# Reading a nanobody interface on antibiotic biosynthesis monooxygenase

The target is an antibiotic biosynthesis monooxygenase, or possibly one domain of it. The site is mostly helical, with adjoining loops, and mixes acidic side chains with histidines and hydrophobic patches.

Target sequence: MIARVWRGWTEPADADEYEAFVTETVFPDAKHEIADLESFEVLRRDAGGEVEFVTIARFASWDGVEAFAGEDHETAHVPDRAEELLARYEETVAHYEVRS

Starting nanobody: QVQLQESGGGLVQPGGSLRLSCAASGFTISSYSLYWVRQAPEKGLEWVSTIRGNEGETYYKDSVKGRFTVSRDNAKNTLYLQMNSLKPEDAAQYYCAKAKFYIFGGYDSVSGLDYRGQGTQVTVSS

This is the structural model for those sequences.
Amino acid sequence: MIARVWRGWTEPADADEYEAFVTETVFPDAKHEIADLESFEVLRRDAGGEVEFVTIARFASWDGVEAFAGEDHETAHVPDRAEELLARYEETVAHYEVRS
Amino acid sequence: QVQLQESGGGLVQPGGSLRLSCAASGFTISSYSLYWVRQAPEKGLEWVSTIRGNEGETYYKDSVKGRFTVSRDNAKNTLYLQMNSLKPEDAAQYYCAKAKFYIFGGYDSVSGLDYRGQGTQVTVSS
Repeated sequence: MIARVWRGWTEPADADEYEAFVTETVFPDAKHEIADLESFEVLRRDAGGEVEFVTIARFASWDGVEAFAGEDHETAHVPDRAEELLARYEETVAHYEVRS
Repeated sequence: QVQLQESGGGLVQPGGSLRLSCAASGFTISSYSLYWVRQAPEKGLEWVSTIRGNEGETYYKDSVKGRFTVSRDNAKNTLYLQMNSLKPEDAAQYYCAKAKFYIFGGYDSVSGLDYRGQGTQVTVSS
């Protein structure tokens, strides 16, 4: 089990729309297409003038990570709509082996 | 390495049928959305059909809906396009294609299709 963890920030005015896009559209669609995408979580925190989001996607295999992120899986590839809503985001993505 | 090889094109009369094949290697076809696109001399690249990864839902350009059927054989790692009732406007170089990464919402678009084969020619002559 591999966890893919990524961080992005919105202005407060865009936070609800970004949250809805990610939780109701992007990850449900990706989970439907990619069998090895087991689950996802979206975390939100208000951080003094910005809203921070952490997305955690869990994959059964590296093949699933590559289906989602490509061979260069450490580079963030942001959907156009998410890029419009995000004020800033991590250019790279961290992957972790799940131990529990 | 991702490789795609199209075959099955040829010359047919209007109303005829062809079955295109796309042999894939370097990835498992059931893990990705796969696309059929085409290019005619007077047009740019045009989307034709998509089959989604896991669940295998299919999508078609309106002008080919009911005439074309996309399918796959996961055991052979091969994508197919059955083309029936062919018209002169269907004549084109046909390609199967894949993106480098998951593309949300673009199943009827030619943008971001980074991998494609050499193509196979479909000619419809009266």

Numbering runs sequentially along each chain and follows no antibody scheme. One side of the site lies between target F21 and A35, the other between D63 and H77, and the nanobody meets them with its loops CDR1, CDR2 and CDR3. All structures and binding effects here are computed predictions, not measurements.

Each variant is made from the best design so far, the incumbent, and compared with it. Substitutions are always in the binder.

## CDR1 and CDR3 across the helices

What happens when Y32M and K100N are made together? Binder Y32 rests against target A67, while K100 only grazes target E66 and G70. Predicted affinity falls sharply, and the starting design stays. The variant has no reliable pose, so contacts cannot tell us whether the missing ring or the missing charge matters more.

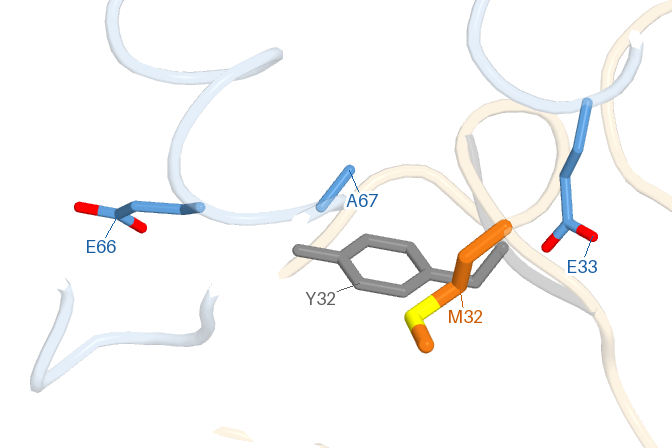
Y32M laid onto the earlier design's pose, with the old side chain in gray, the new one in orange, and target E33, E66 and A67 in blue. The close-ups each come from a single predicted structure, whose polar contacts are dashed; some don't hold up in repeat predictions, and the text doesn't count them.

How does F101R fare, replacing a CDR3 ring that lies against target A69 and H77? Predicted affinity rises, and this variant becomes the incumbent. Arginine keeps both contacts and adds a hydrogen bond to H77. Its long aliphatic stem probably stands in for the ring, while its polar tip offers the histidine a partner that phenylalanine cannot.

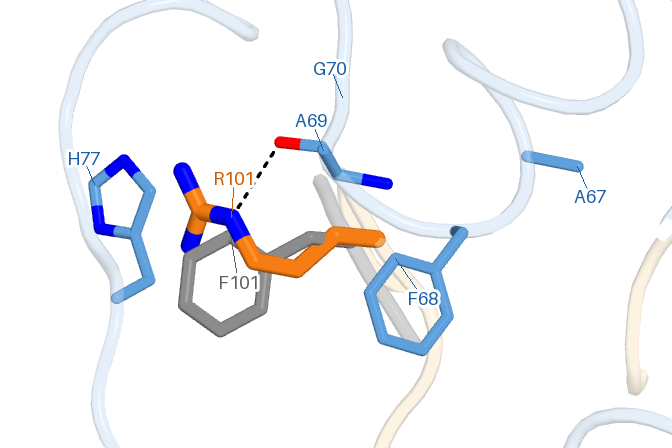
F101R beside target A69, G70 and H77.

What about S33A with F104L? Binder S33 hydrogen-bonds to target E33, and F104 covers target F21, T25, V26 and D29. The pair lowers predicted affinity and is set aside. Leucine reaches the same patch, but alanine hardly meets E33, and binder R52 and N54 lose hydrogen bonds to the target backbone. A loosened CDR2 may explain the decline, though neither substitution is isolated.

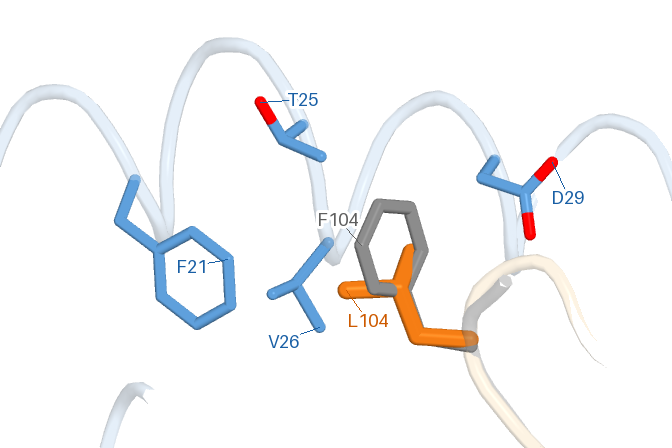
F104L with target F21, T25, V26 and D29.

Where do K100Y and Y102P lead? Binder K100 is at the margin, near target E66 and G70. Y102 lies among target D29, A30, E33, I34 and F68, hydrogen-bonding to D29 and pairing its backbone with those of A67 and F68. Predicted affinity drops steeply, and no dependable pose emerges. Proline lacks both the ring and a backbone NH, making it the likelier cause, although K100Y may contribute.

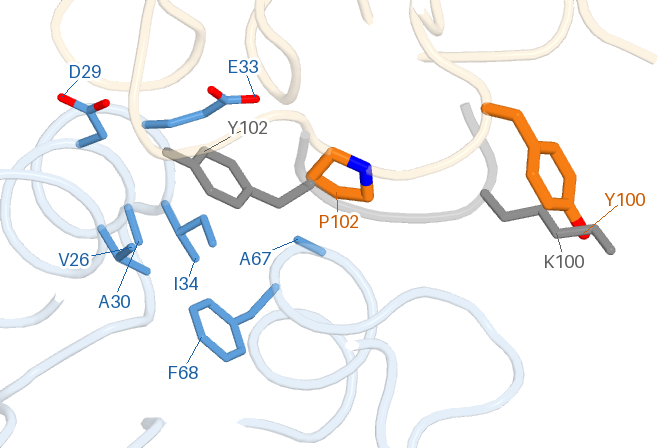
Y102P and K100Y, with target residues including D29, E33, A67 and F68.

## Around target H32 and E33

What follows from G53A and N54V in CDR2? Binder G53 skims target E33, while N54 hydrogen-bonds to the backbones of target H32 and E33 and touches E33 and A35. There is a large fall in predicted affinity. A53 now presses on E33 and V54 makes a backbone bond to H32, but the bond to E33 is gone, and binder E55 and E57 no longer lean on H32. The added methyl, the branched valine or both may distort the turn.

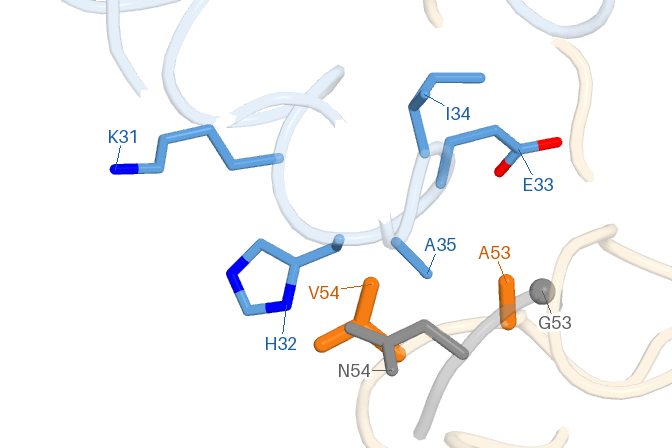
N54V and G53A along target K31 through A35.

And if N54V is paired with E55G? This changes the same backbone-binding asparagine and a glutamate that rests on target H32. Predicted affinity again falls far below the incumbent's. The variant cannot be placed with confidence, and although the shared valine is suspect, it has a companion in both cases.

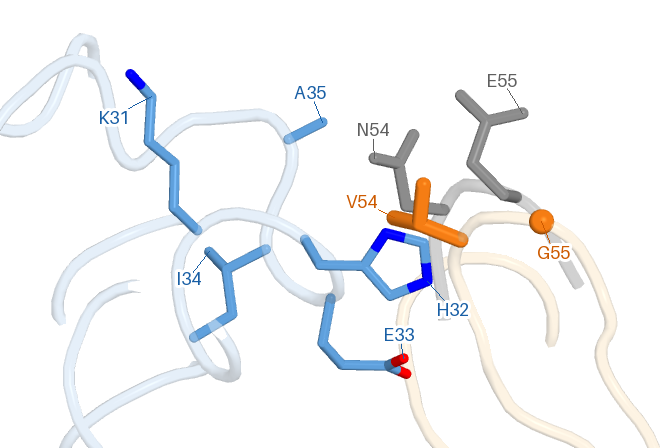
N54V and E55G near target H32, E33 and A35.

What does S33A do alongside V110I? Binder S33 hydrogen-bonds to target E33, whereas V110, in CDR3, makes no lasting contact with the target. Predicted affinity rises, and both substitutions join R101 in the incumbent. A33 only brushes E33 and I110 stays off the target, so contacts do not explain the gain. Isoleucine might support the loop from within; in any case, the serine hydroxyl is dispensable in this setting.

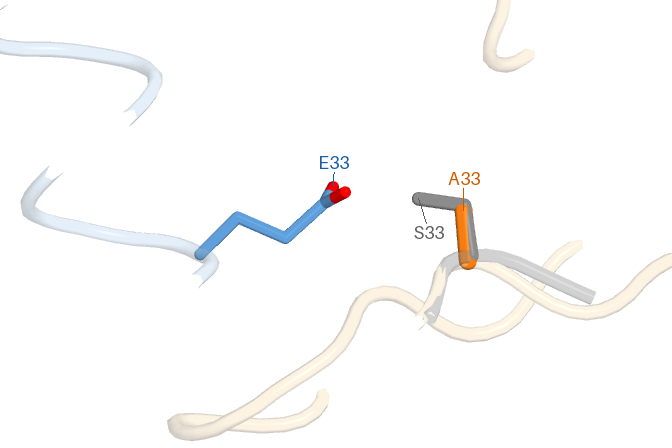
S33A next to target E33.

## The loops facing target D29 and E33

How do Y102L and F104T affect CDR3? Binder Y102 bridges the two sides of the site, and F104 here touches target T25 and D29. The loss in predicted affinity is large. L102 keeps the backbone pairing with target A67 and F68, but gives up I34 and the hydrogen bonds to D29 and A30. T104 touches only target V26, and CDR2's contacts rearrange. Together, the smaller side chains probably cover the helix less well.

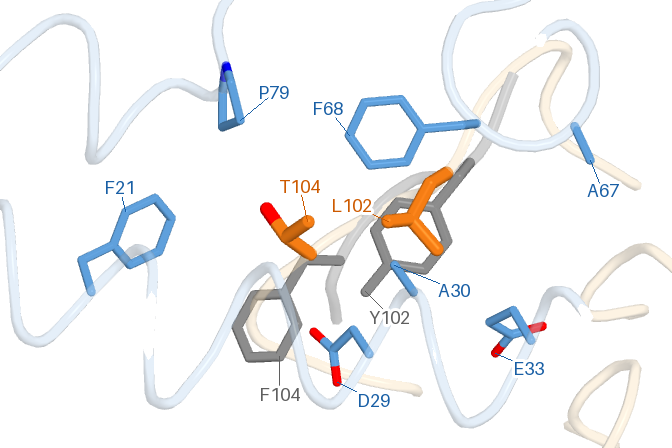
Y102L and F104T among target F21, D29, A30, E33 and F68.

What comes of E55S with Y102F? Binder E55 lies against target H32, and Y102 hydrogen-bonds to target D29 and the backbone of A30. Predicted affinity falls, so the incumbent stands. F102 keeps the ring's packing without those bonds. S55 gains hydrogen bonds to target E33, but binder E57 leaves H32 and approaches E33, acid beside acid. That repulsion, the missing hydroxyl or both could be responsible.

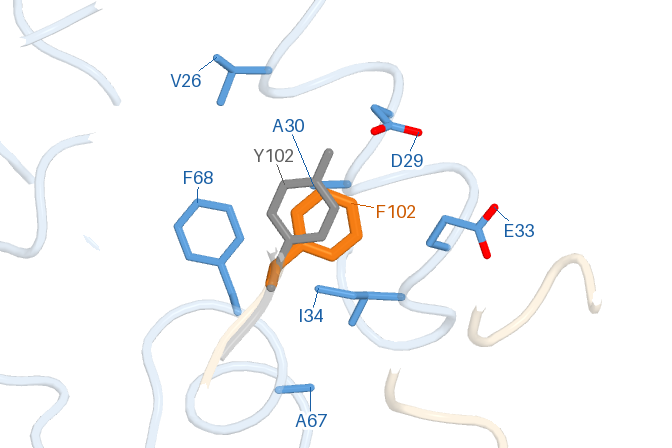
Y102F with target D29, A30, E33, I34 and F68.

Which way do S30K and A33N move the design, given that both old residues make only glancing contact with target E33? Predicted affinity falls a long way. No trustworthy pose is available to explain it. Position 33 has accommodated serine and alanine, so asparagine may be too bulky, but the lysine cannot be excluded.

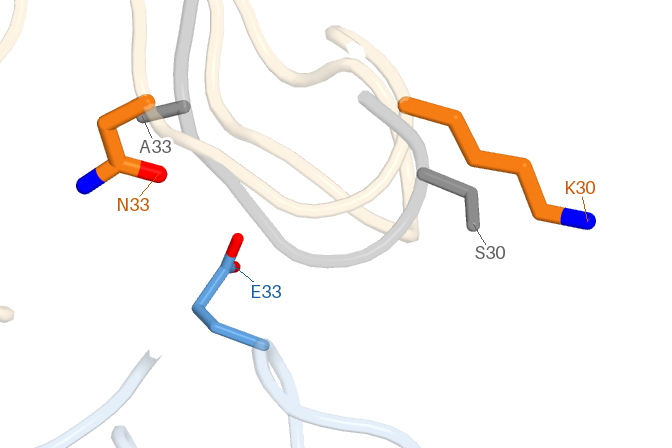
A33N and S30K near target E33.

## The D63 flank and the middle of the site

What is the effect of Y32R with F104L? Binder Y32 contacts target A67, and F104 sits on target T25 and D29. Predicted affinity rises, and both are carried forward. R32 retains A67 while forming a salt bridge with target D63 and a hydrogen bond to its backbone. L104 touches target F21 as well as T25 and D29. The new charge pair is a plausible source of the gain, since F104L also belongs to an earlier losing pair, but the two effects are not separated.

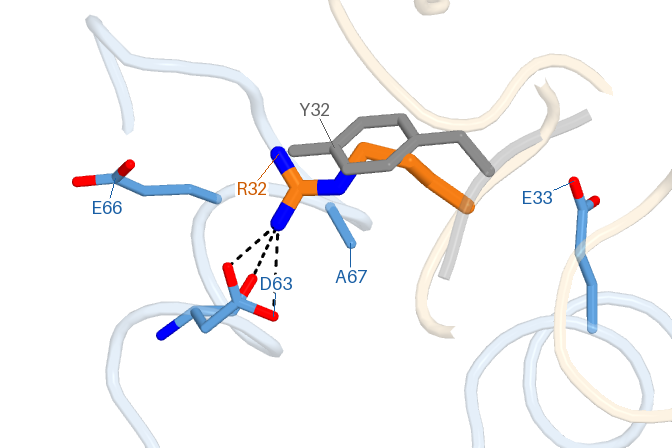
Y32R with target E33, D63, E66 and A67.

What if Y102F comes with G112L? Binder Y102 hydrogen-bonds to target D29, and G112 has no persistent target contact. Predicted affinity is essentially unchanged, and the incumbent is kept. F102 loses the D29 bond but preserves the packing and backbone pairing, while L112 stays clear of the target. This suggests that the ring matters more than its hydroxyl.

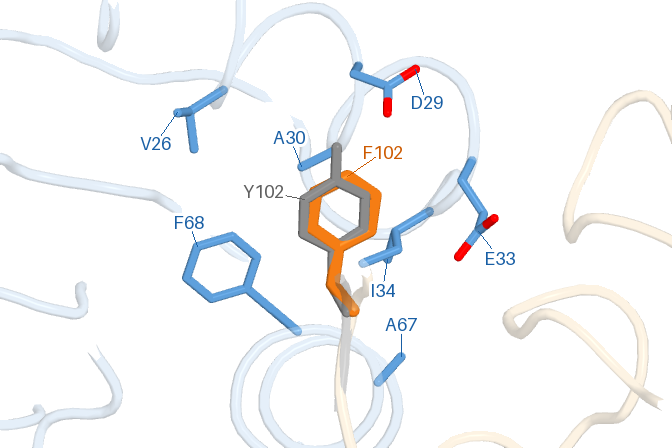
Y102F amid target D29, E33, A67 and F68.

How does the design respond to S31L and N54M? Binder S31 hydrogen-bonds to target D63, and N54 to the backbones of target H32 and E33. Predicted affinity holds about level, and neither substitution is adopted. L31 lies against target A35, D36 and D63, while M54 touches only A35. New packing may offset the lost hydrogen bonds, so a level result need not mean that each change is harmless.

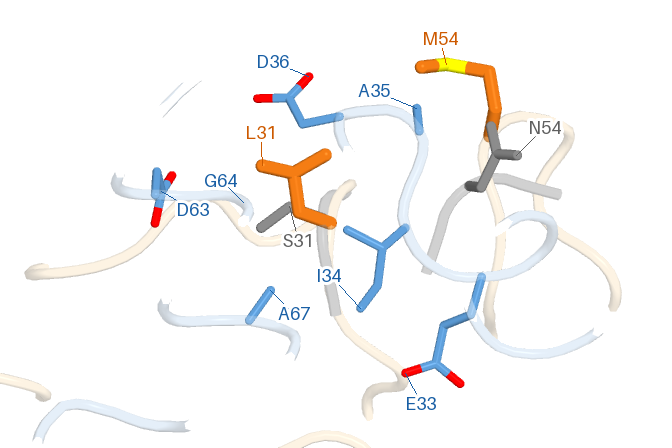
S31L and N54M near target E33, A35, D36 and D63.

What does F27R bring to a CDR1 position that scarcely reaches target D63? It lowers predicted affinity. R27 forms salt bridges with target D63 and E66, but binder R32 loses its salt bridge and hydrogen bond to D63, and N54 loses its backbone bond to target E33. The arginines appear to compete for one carboxylate, so the new contacts come at the expense of existing ones.

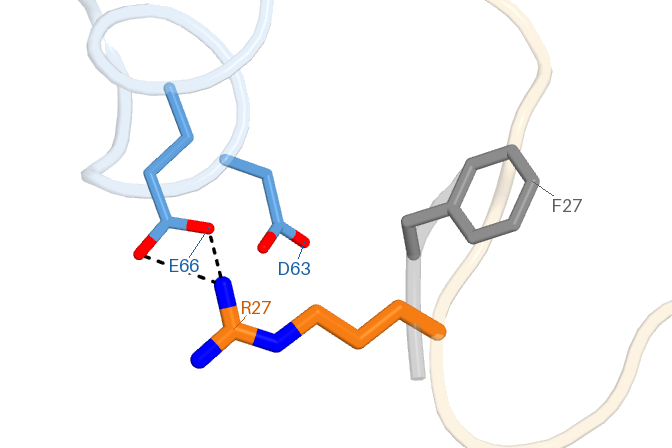
F27R beside target D63 and E66.

Where does T28S with Y102F land? The backbone of binder T28 hydrogen-bonds to target D63, and the Y102 hydroxyl to target D29. Predicted affinity stays about the same, leaving the incumbent in place. Serine keeps the backbone bond, and phenylalanine again keeps the packing without the D29 bond. The earlier decline with E55S and Y102F may therefore owe more to E55S, though the background differs.

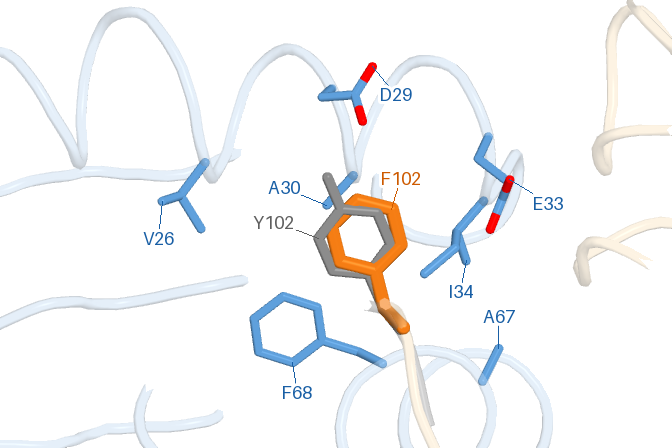
Y102F surrounded by target D29, A30, I34 and F68.

What happens with R32K, an exchange of one positive side chain for another? Binder R32 touches target A67 and holds D63 through a salt bridge and a bond to its backbone. Predicted affinity falls steeply. Lysine makes no stable contact with the target. Charge alone seems insufficient: arginine's longer reach and broad guanidinium group probably let it engage side chain and backbone at once.

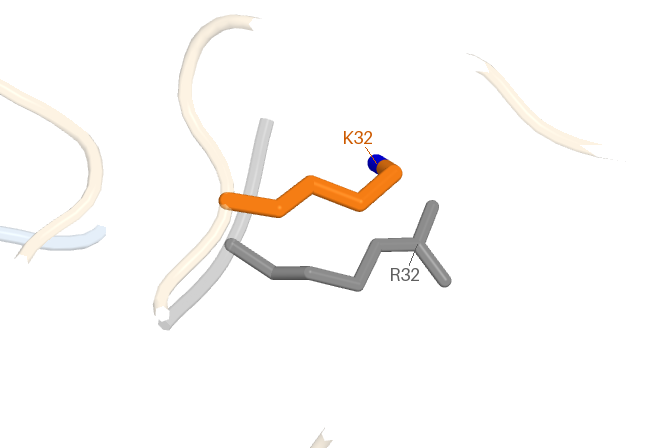
R32K, with the previous binder laid onto the variant's pose.

How about R32H with Y102I, changing the partner of target D63 and the ring that spans target D29 and F68? This variant falls well short of the incumbent, with a large loss in predicted affinity. The new histidine touches A67 but not D63. I102 retains the backbone pairing yet loses target D29 and I34, and binder L104 slips off target F21 and T25. Both substitutions plausibly contribute.

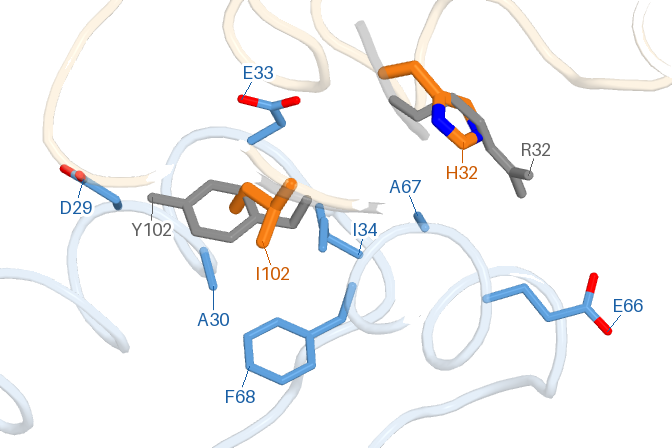
Y102I and R32H with target D29, E33, I34, A67 and F68.

## CDR2 at the end of the helix

What does N54I do on its own? Binder N54 hydrogen-bonds to the backbones of target H32 and E33 and nestles against E33 and A35. Predicted affinity drops sharply. I54 touches H32 and A35 and makes a backbone bond to H32, but the side-chain hydrogen bond and the E33 contacts disappear. Isoleucine and valine both branch next to the backbone, which may strain this turn; unbranched methionine is tolerated, at least alongside S31L.

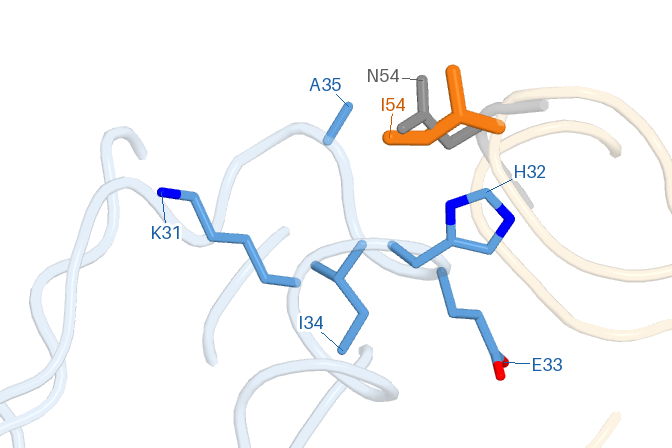
N54I along target K31 through A35.

And what of R52K? Binder R52 forms salt bridges with target D29 and E33 and hydrogen-bonds to the D29 backbone. The result is a large fall in predicted affinity. Lysine keeps the packing and salt bridge with E33 but lets go of D29. A single amino group apparently cannot span the two acids as the guanidinium does.

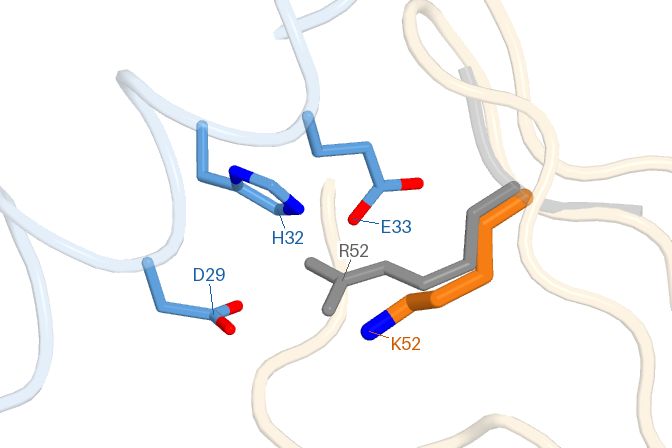
R52K with target D29, H32 and E33.

## The whole interface

The best design overall carries Y32R, S33A, F101R, F104L and V110I. Its predicted affinity is far above that of the start, and its interface is modelled with confidence.

Final sequence: QVQLQESGGGLVQPGGSLRLSCAASGFTISSRALYWVRQAPEKGLEWVSTIRGNEGETYYKDSVKGRFTVSRDNAKNTLYLQMNSLKPEDAAQYYCAKAKRYILGGYDSISGLDYRGQGTQVTVSS

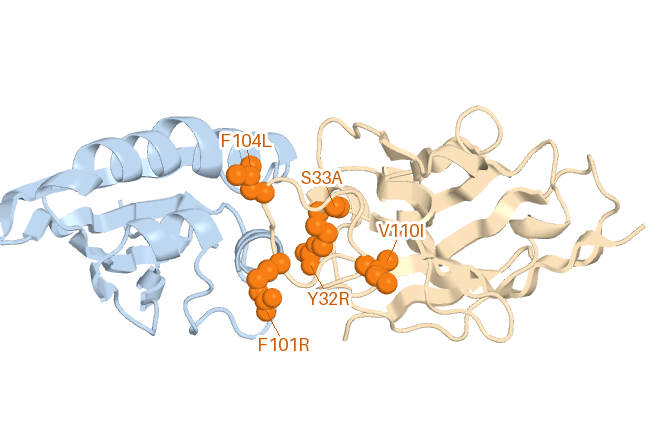
The final complex, with the target in pale blue, the binder in pale orange, and side chains that differ from the start as orange spheres.

The predictions favor arginine at three binder positions. R52 spans target D29 and E33, R32 engages target D63, and R101 lies along target A69 and H77. Single substitutions support each choice: arginine does far better than lysine at 32 and 52, and better than phenylalanine at 101.

In the middle of the site, they favor an aromatic ring at binder position 102, with its backbone paired to target A67 and F68. Tyrosine serves, and phenylalanine appears able to replace it. Position 104 suits a hydrophobic side chain, leucine or phenylalanine, over target F21 and T25. Asparagine at 54 fits the target backbone at H32 and E33, and a small residue seems best at binder 33. I110 is retained without an evident role at the interface.

The predictions argue against beta-branched residues at 54 and against an arginine at 27 that competes for target D63. Proline, leucine and isoleucine at 102 also look unfavorable, though each appears only with another substitution. Overall, they favor a binder that lays a ring between the two sides of the site and meets the surrounding acids with well-placed arginines, without displacing the contacts of neighboring residues.